Interviewer: The target is DNA-directed RNA polymerase subunit Rpo4 from a Candidatus Woesearchaeota archaeon: MNPEMISEESISMVEVKERLDKIKKDSELSFRAQKTQDYLTHNTLISTAKKAQELKQKIVELEIPRFKENHIIKVIDTMPISVEELKSILSAYPVSVTNDNLKKIVDVVDDYRK

The starting antibody Fv, numbered sequentially along each chain, is: VH: EVQLVESGGGLVQPKGSLKLSCAASGFTFSKFFMNWVRQAPGKGLEWVARIKHKAWNYATYYADSVKDRFTISRDDSQSMLYLQMNNLKTEDTAMYYCVRLLIELTDGTRIRAFDYWGQGTLVTVSA VL: DIQMTQSTSSLSASLGDRVTISCRASQDIDDELNWYQQKPDGTVKVLIYYASNLFSGVPSRFSGSGSGTDYSLTISNLEQEDIATYFCQQNLNGLVTFGGGTKLEIK

Designer: All structures and outcomes here are computed rather than measured, with each mutation's effect inferred from a model of the complex.

Interviewer: What does heavy-chain p.Trp56Leu do in CDR-H2?

Designer: Predicted binding is unchanged. Tryptophan lies against target Lys58, Glu61, Leu62 and Val108 and hydrogen-bonds to Glu61, whereas leucine keeps only the Glu61 packing. New contacts may compensate, including those from heavy-chain Lys52 to the target's Glu61 backbone and Glu63 side chain. The starting design remains the incumbent, our best so far.

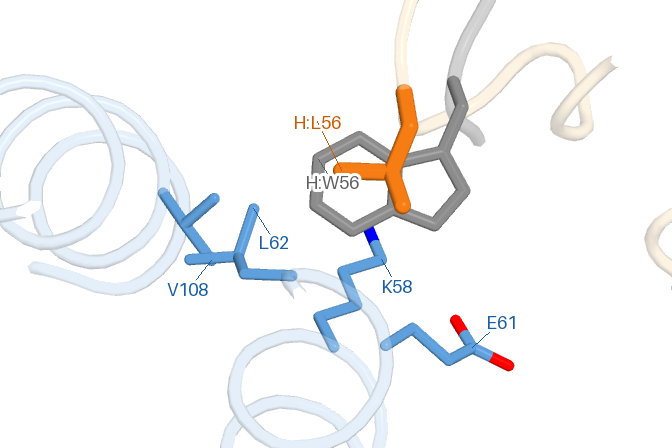
Heavy-chain p.Trp56Leu beside target Lys58, Glu61, Leu62 and Val108, with the old side chain gray, the new one orange and target residues blue. Each close-up shows one of several predicted models, with close polar atoms joined by dashes; only those that persist from model to model count as bonds in the text.

Interviewer: And heavy-chain p.Trp56Arg?

Designer: Predicted binding is sharply reduced, and the variant is dropped. The model finds no reliable placement, so new contacts cannot be read. Since leucine is tolerated, I infer that positive charge suits this partly nonpolar patch poorly, particularly beside target Lys58.

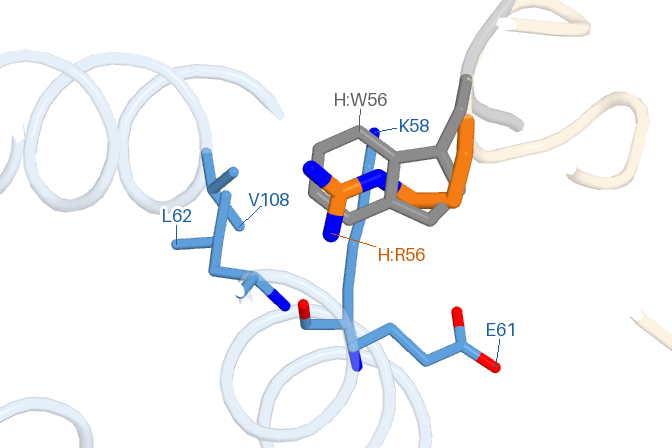
Heavy-chain p.Trp56Arg, overlaid on the earlier pose, with target Lys58, Glu61, Leu62 and Val108.

Interviewer: What about heavy-chain p.Glu104Tyr, p.Arg110Gln and p.Arg112Lys with light-chain p.Asn93Gln?

Designer: Together they reduce predicted binding, so the incumbent stays. Heavy-chain Arg112 forms a salt bridge with target Glu63 in the incumbent, while the other replaced residues only graze the target. Lysine's shorter reach could matter, but the variant's pose is uncertain and no single mutation can be blamed.

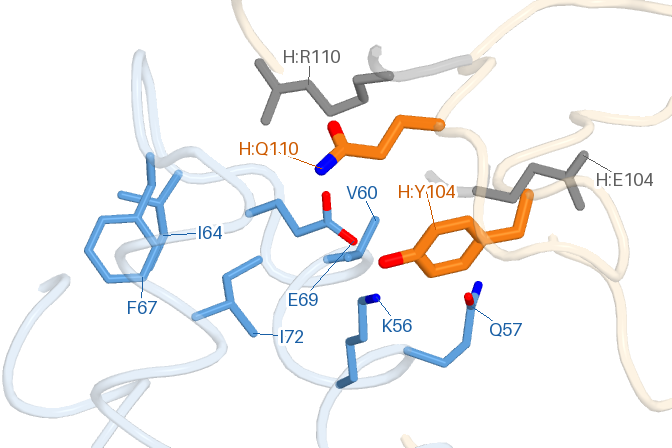
Heavy-chain p.Arg110Gln and p.Glu104Tyr, superimposed on the earlier pose, near target Gln57, Val60, Ile64 and Phe67.

Interviewer: How do heavy-chain p.Phe33Lys and p.Leu105Tyr fare with light-chain p.Tyr50Glu and p.Gly94His?

Designer: Predicted binding is greatly reduced, and none is kept. In the incumbent, heavy-chain Phe33 rests on target Glu61 and heavy-chain Leu105 on Val60; the light-chain positions make little or no contact. Disrupting that packing is a plausible cause, though without a dependable pose it remains a guess.

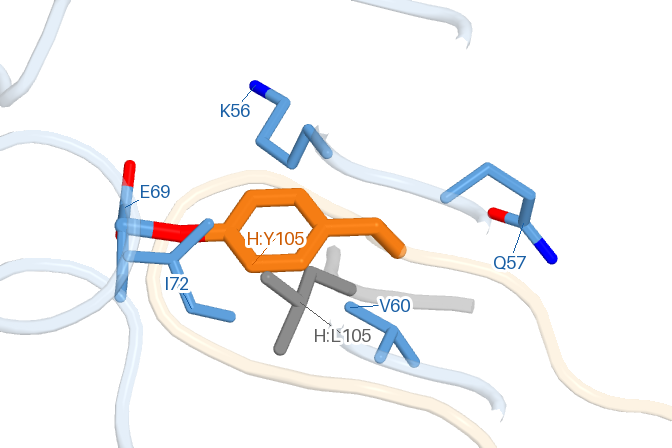
Heavy-chain p.Leu105Tyr with target Lys56, Gln57, Val60, Glu69 and Ile72.

Interviewer: What happens with light-chain p.Gly94Ile, in CDR-L3?

Designer: It improves predicted binding and becomes the incumbent. Glycine hardly reaches target Glu63, while isoleucine packs against it, probably filling spare room. Even a charged residue has a hydrocarbon stem to lean on. In CDR-H3, Leu105 also gains contact with target Lys56, and Arg110 packs against target Val60 and hydrogen-bonds to the Phe67 backbone.

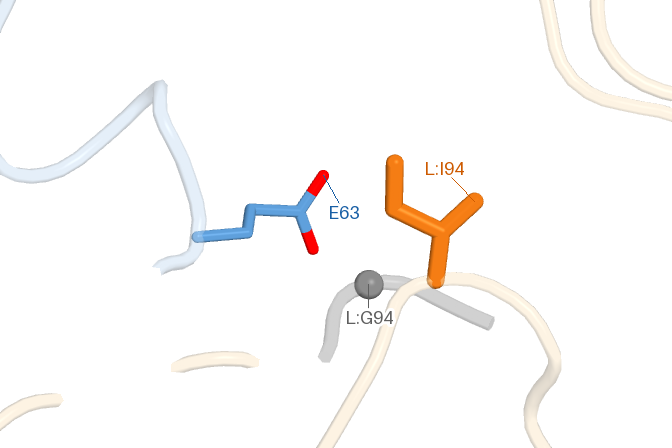
Light-chain p.Gly94Ile next to target Glu63.

Interviewer: And heavy-chain p.Ala55Ser, in CDR-H2?

Designer: Predicted binding is improved, so serine joins light-chain Ile94 in the incumbent. Serine adds a small polar hydroxyl, but both residues merely brush target Lys58 in this comparison. The contacts do not explain the gain.

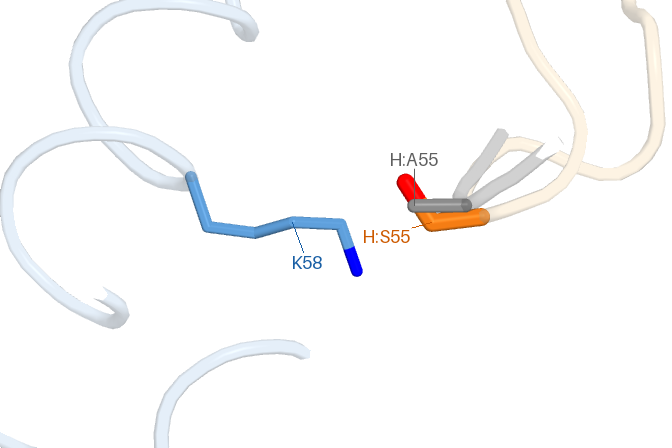
Heavy-chain p.Ala55Ser beside target Lys58.

Interviewer: What does heavy-chain p.Arg110Val do in CDR-H3?

Designer: Predicted binding is reduced, so arginine stays. Valine preserves the packing against target Val60, but cannot replace arginine's hydrogen bonds to the backbone of target Ile64 and Phe67. Other contacts shift too: heavy-chain Glu104 gains a salt bridge to target Lys56, while heavy-chain Ile103 loses its backbone bond to target Gln57. I suspect the cost lies in releasing the target's loop without a substitute grip.

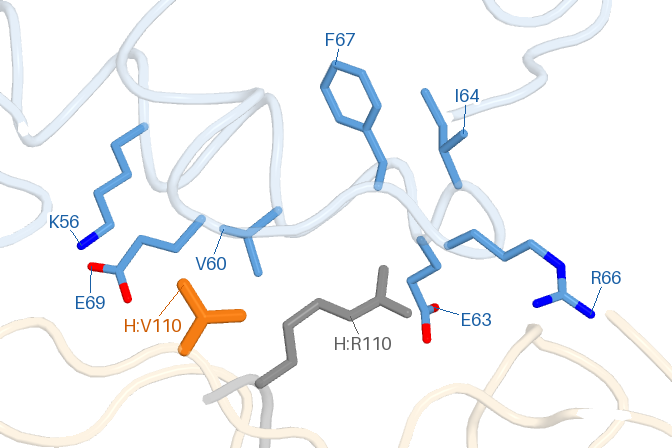
Heavy-chain p.Arg110Val with target Val60, Ile64, Arg66 and Phe67.

Interviewer: And heavy-chain p.Thr106Leu, in the same loop?

Designer: It leaves predicted binding unchanged and is not adopted. Neither side chain consistently reaches the target, so the added hydrophobic surface has no evident partner. Heavy-chain Arg110 slips off target Val60 without apparent cost.

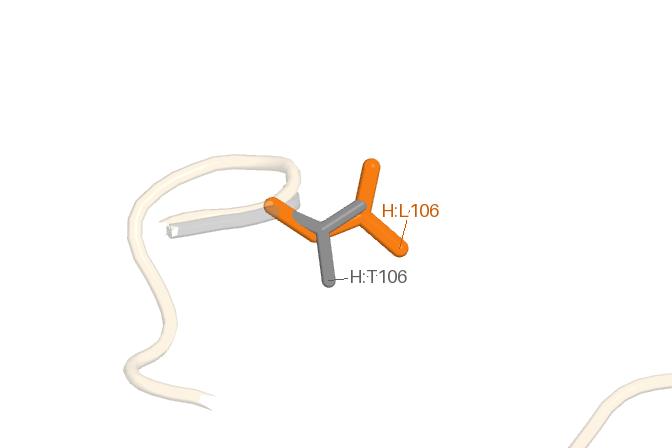
Heavy-chain p.Thr106Leu, with no target residue near enough to draw.

Interviewer: What about removing a side chain with heavy-chain p.Glu104Gly?

Designer: Predicted binding stays about the same, and the incumbent stands. Glutamate and glycine both only skim target Gln57 and Val60, suggesting that the acid contributes little. Heavy-chain Arg110 again loses its Val60 packing.

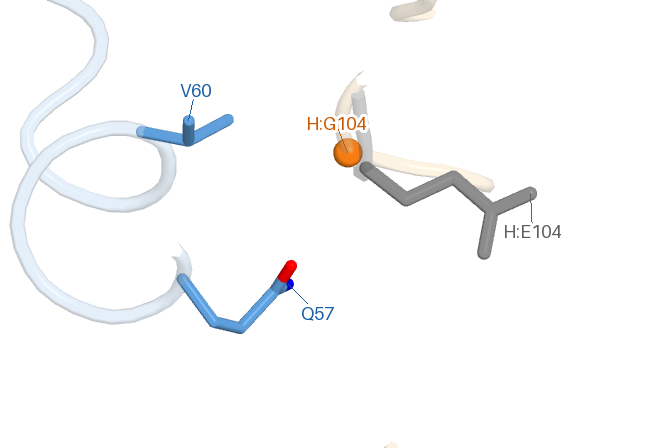
Heavy-chain p.Glu104Gly near target Gln57 and Val60.

Interviewer: Suppose we combine heavy-chain p.Phe33Trp, p.Ile103Phe, p.Leu105Tyr and p.Arg110Leu?

Designer: That reduces predicted binding, and the set is discarded. The aromatics do make contact: Trp33 adds target Glu63, Phe103 retains isoleucine's partners, and Tyr105 adds a hydrogen bond to the target's Glu69 backbone. However, Leu110 lacks arginine's bonds to the target loop, and light-chain Leu92 comes away from target Pro65 and Arg66. Losing hold of that loop would fit the valine result, though these mutations cannot be separated.

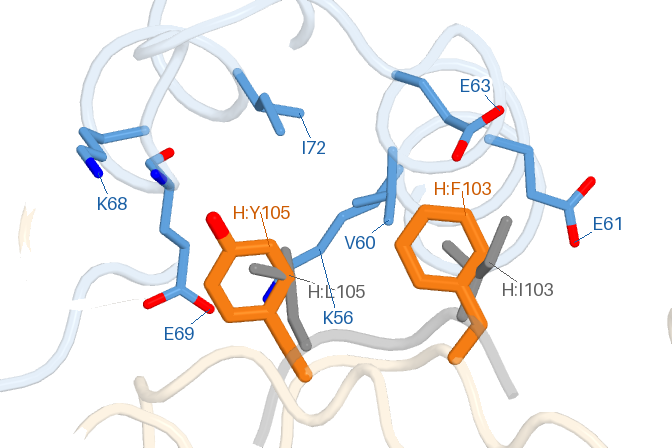
Heavy-chain p.Leu105Tyr and p.Ile103Phe among target Lys56, Val60, Glu61, Glu63 and Glu69.

Interviewer: What does light-chain p.Leu92Met do in CDR-L3?

Designer: Predicted binding is reduced, so leucine is retained. Leucine sits against target Pro65 and Arg66, while methionine only grazes them and Glu63. A new hydrogen bond from light-chain Tyr50 to target Lys68 does not make up the difference. The branched side chain probably fits this surface better than a flexible, linear one.

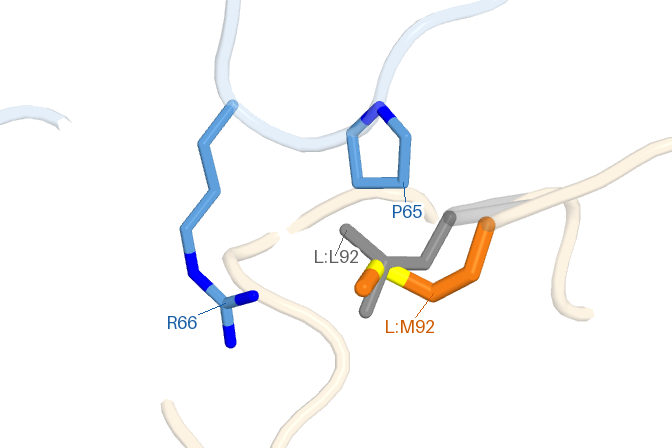
Light-chain p.Leu92Met beside target Pro65 and Arg66.

Interviewer: And light-chain p.Asp31Gly, in CDR-L1?

Designer: Predicted binding is unchanged, as is the incumbent. Neither residue has a stable contact with the target, which probably explains why removing the charge matters so little.

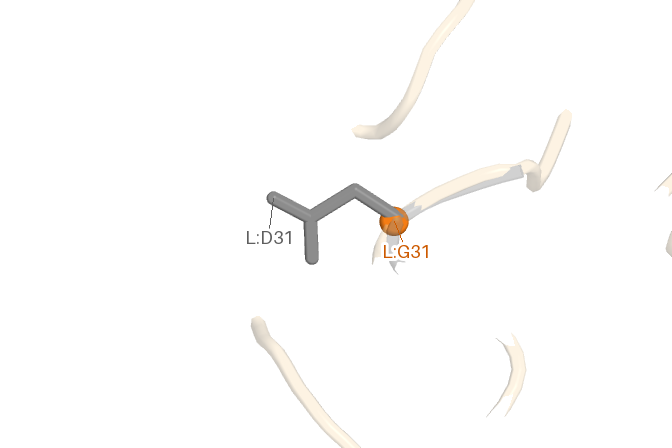
Light-chain p.Asp31Gly, with no target residue close enough to show.

Interviewer: How about heavy-chain p.Ile103Val?

Designer: The shorter side chain leaves predicted binding about level, so isoleucine stays. Valine keeps the backbone hydrogen bond to target Gln57 and the packing against Val60 and Glu61, but no longer reaches Glu63. Heavy-chain Lys52 gains a bond to the target's Glu61 backbone, and heavy-chain Arg110 leaves Val60. The extra carbon appears dispensable.

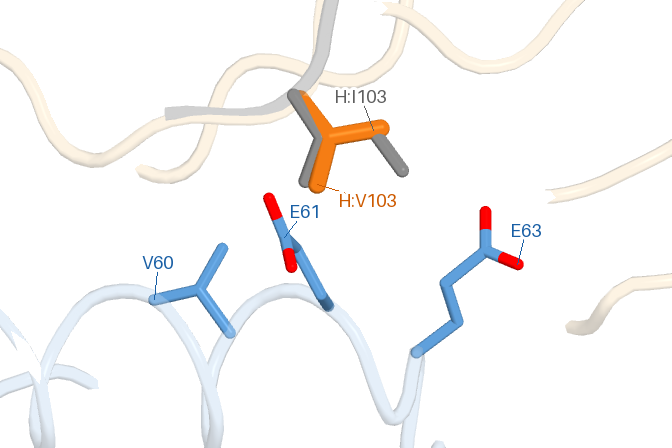
Heavy-chain p.Ile103Val with target Val60, Glu61 and Glu63.

Interviewer: What comes of heavy-chain p.Trp56Phe and p.Thr109His with light-chain p.Asn93Leu and p.Leu95Glu?

Designer: Predicted binding is improved, and all four enter the incumbent. Heavy-chain Phe56 still covers target Lys58, Glu61 and Leu62, giving up Val108 and the Glu61 hydrogen bond. Light-chain Leu93 packs against target Pro65, which asparagine scarcely touched. The other two positions have no steady target contact before or after.

Elsewhere, heavy-chain Phe33 and Arg50 close in on target Glu63, while heavy-chain Arg110 loses its bond to the Phe67 backbone. Nonpolar contact with the proline ring is an appealing explanation, but no variant isolates it.

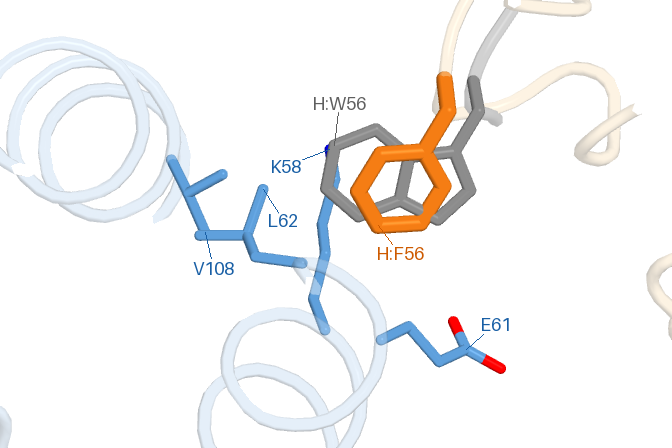
Heavy-chain p.Trp56Phe beside target Lys58, Glu61, Leu62 and Val108.

Interviewer: And heavy-chain p.Thr106Leu, p.Arg110Pro and p.Ala113Tyr with light-chain p.Glu32Asp?

Designer: This variant improves predicted binding and becomes the incumbent. Heavy-chain Pro110 trades arginine's hydrogen bond to the target's Ile64 backbone for packing against Phe67 and Lys68. The other mutated positions make no lasting contact in either design.

CDR-H3 also seems to settle differently. Its His109 packs against and hydrogen-bonds to target Lys68, and its Gly108 pairs backbone to backbone with target Glu69, while its Ile103 leaves target Gln57, Val60 and Glu61. Proline's rigid ring may support a new grip that valine and leucine did not provide, although the credit belongs to the whole set.

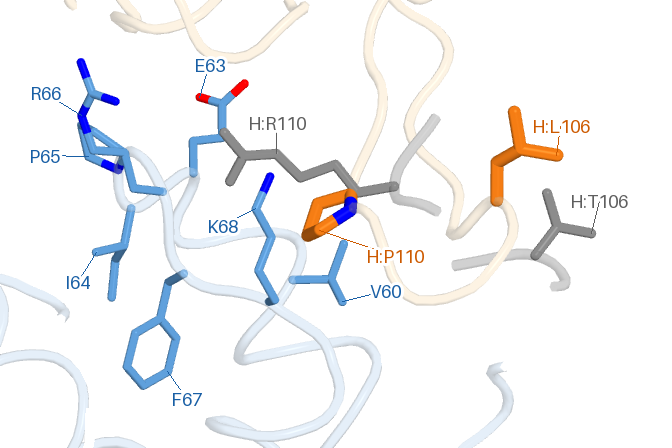
Heavy-chain p.Arg110Pro and p.Thr106Leu, with target Ile64, Pro65, Arg66, Phe67 and Lys68.

Interviewer: Which design is best overall?

Designer: That last incumbent, whose predicted binding is greatly improved over the start, with a confidently modelled interface: VH: EVQLVESGGGLVQPKGSLKLSCAASGFTFSKFFMNWVRQAPGKGLEWVARIKHKSFNYATYYADSVKDRFTISRDDSQSMLYLQMNNLKTEDTAMYYCVRLLIELLDGHPIRYFDYWGQGTLVTVSA VL: DIQMTQSTSSLSASLGDRVTISCRASQDIDDDLNWYQQKPDGTVKVLIYYASNLFSGVPSRFSGSGSGTDYSLTISNLEQEDIATYFCQQNLLIEVTFGGGTKLEIK

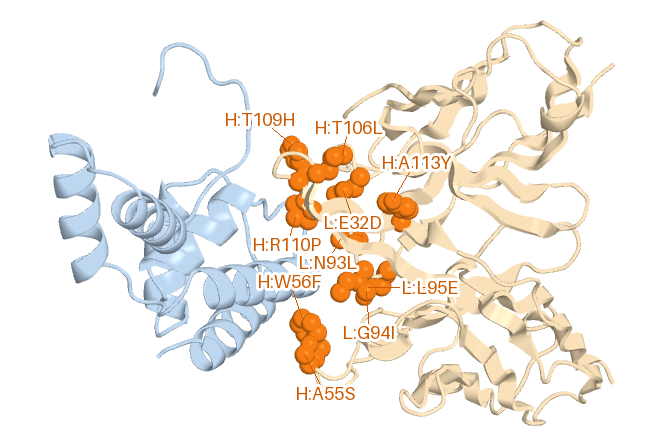
The whole final complex, with the target pale blue, the binder pale orange and side chains that differ from the start as orange spheres.

Interviewer: So what does this target want from a binder?

Designer: The predictions favor holding both the helix around target Glu61 and the loop that follows it. Target Glu63 is central, forming salt bridges with heavy-chain Arg50, Lys52 and Arg112, and packing against heavy-chain Phe33 and Ile103 and light-chain Ile94. Along the helix, the favored arrangement has an uncharged, hydrophobic residue at heavy-chain 56, serine at 55, and His53 hydrogen-bonding to target Glu61. Heavy-chain Leu105 covers target Lys56, Val60 and Glu69.

On the loop, the best design places branched nonpolar side chains at light-chain 92 and 93 against target Pro65. Heavy-chain Pro110 meets target Phe67 and Lys68, with heavy-chain His109 and light-chain Asp30 offering polar partners to that lysine.

The predictions argue against arginine at heavy-chain 56, methionine at light-chain 92, and giving up heavy-chain 110's hold on the loop without replacing it. Single mutations at positions that never steadily reach the target bring little predicted change.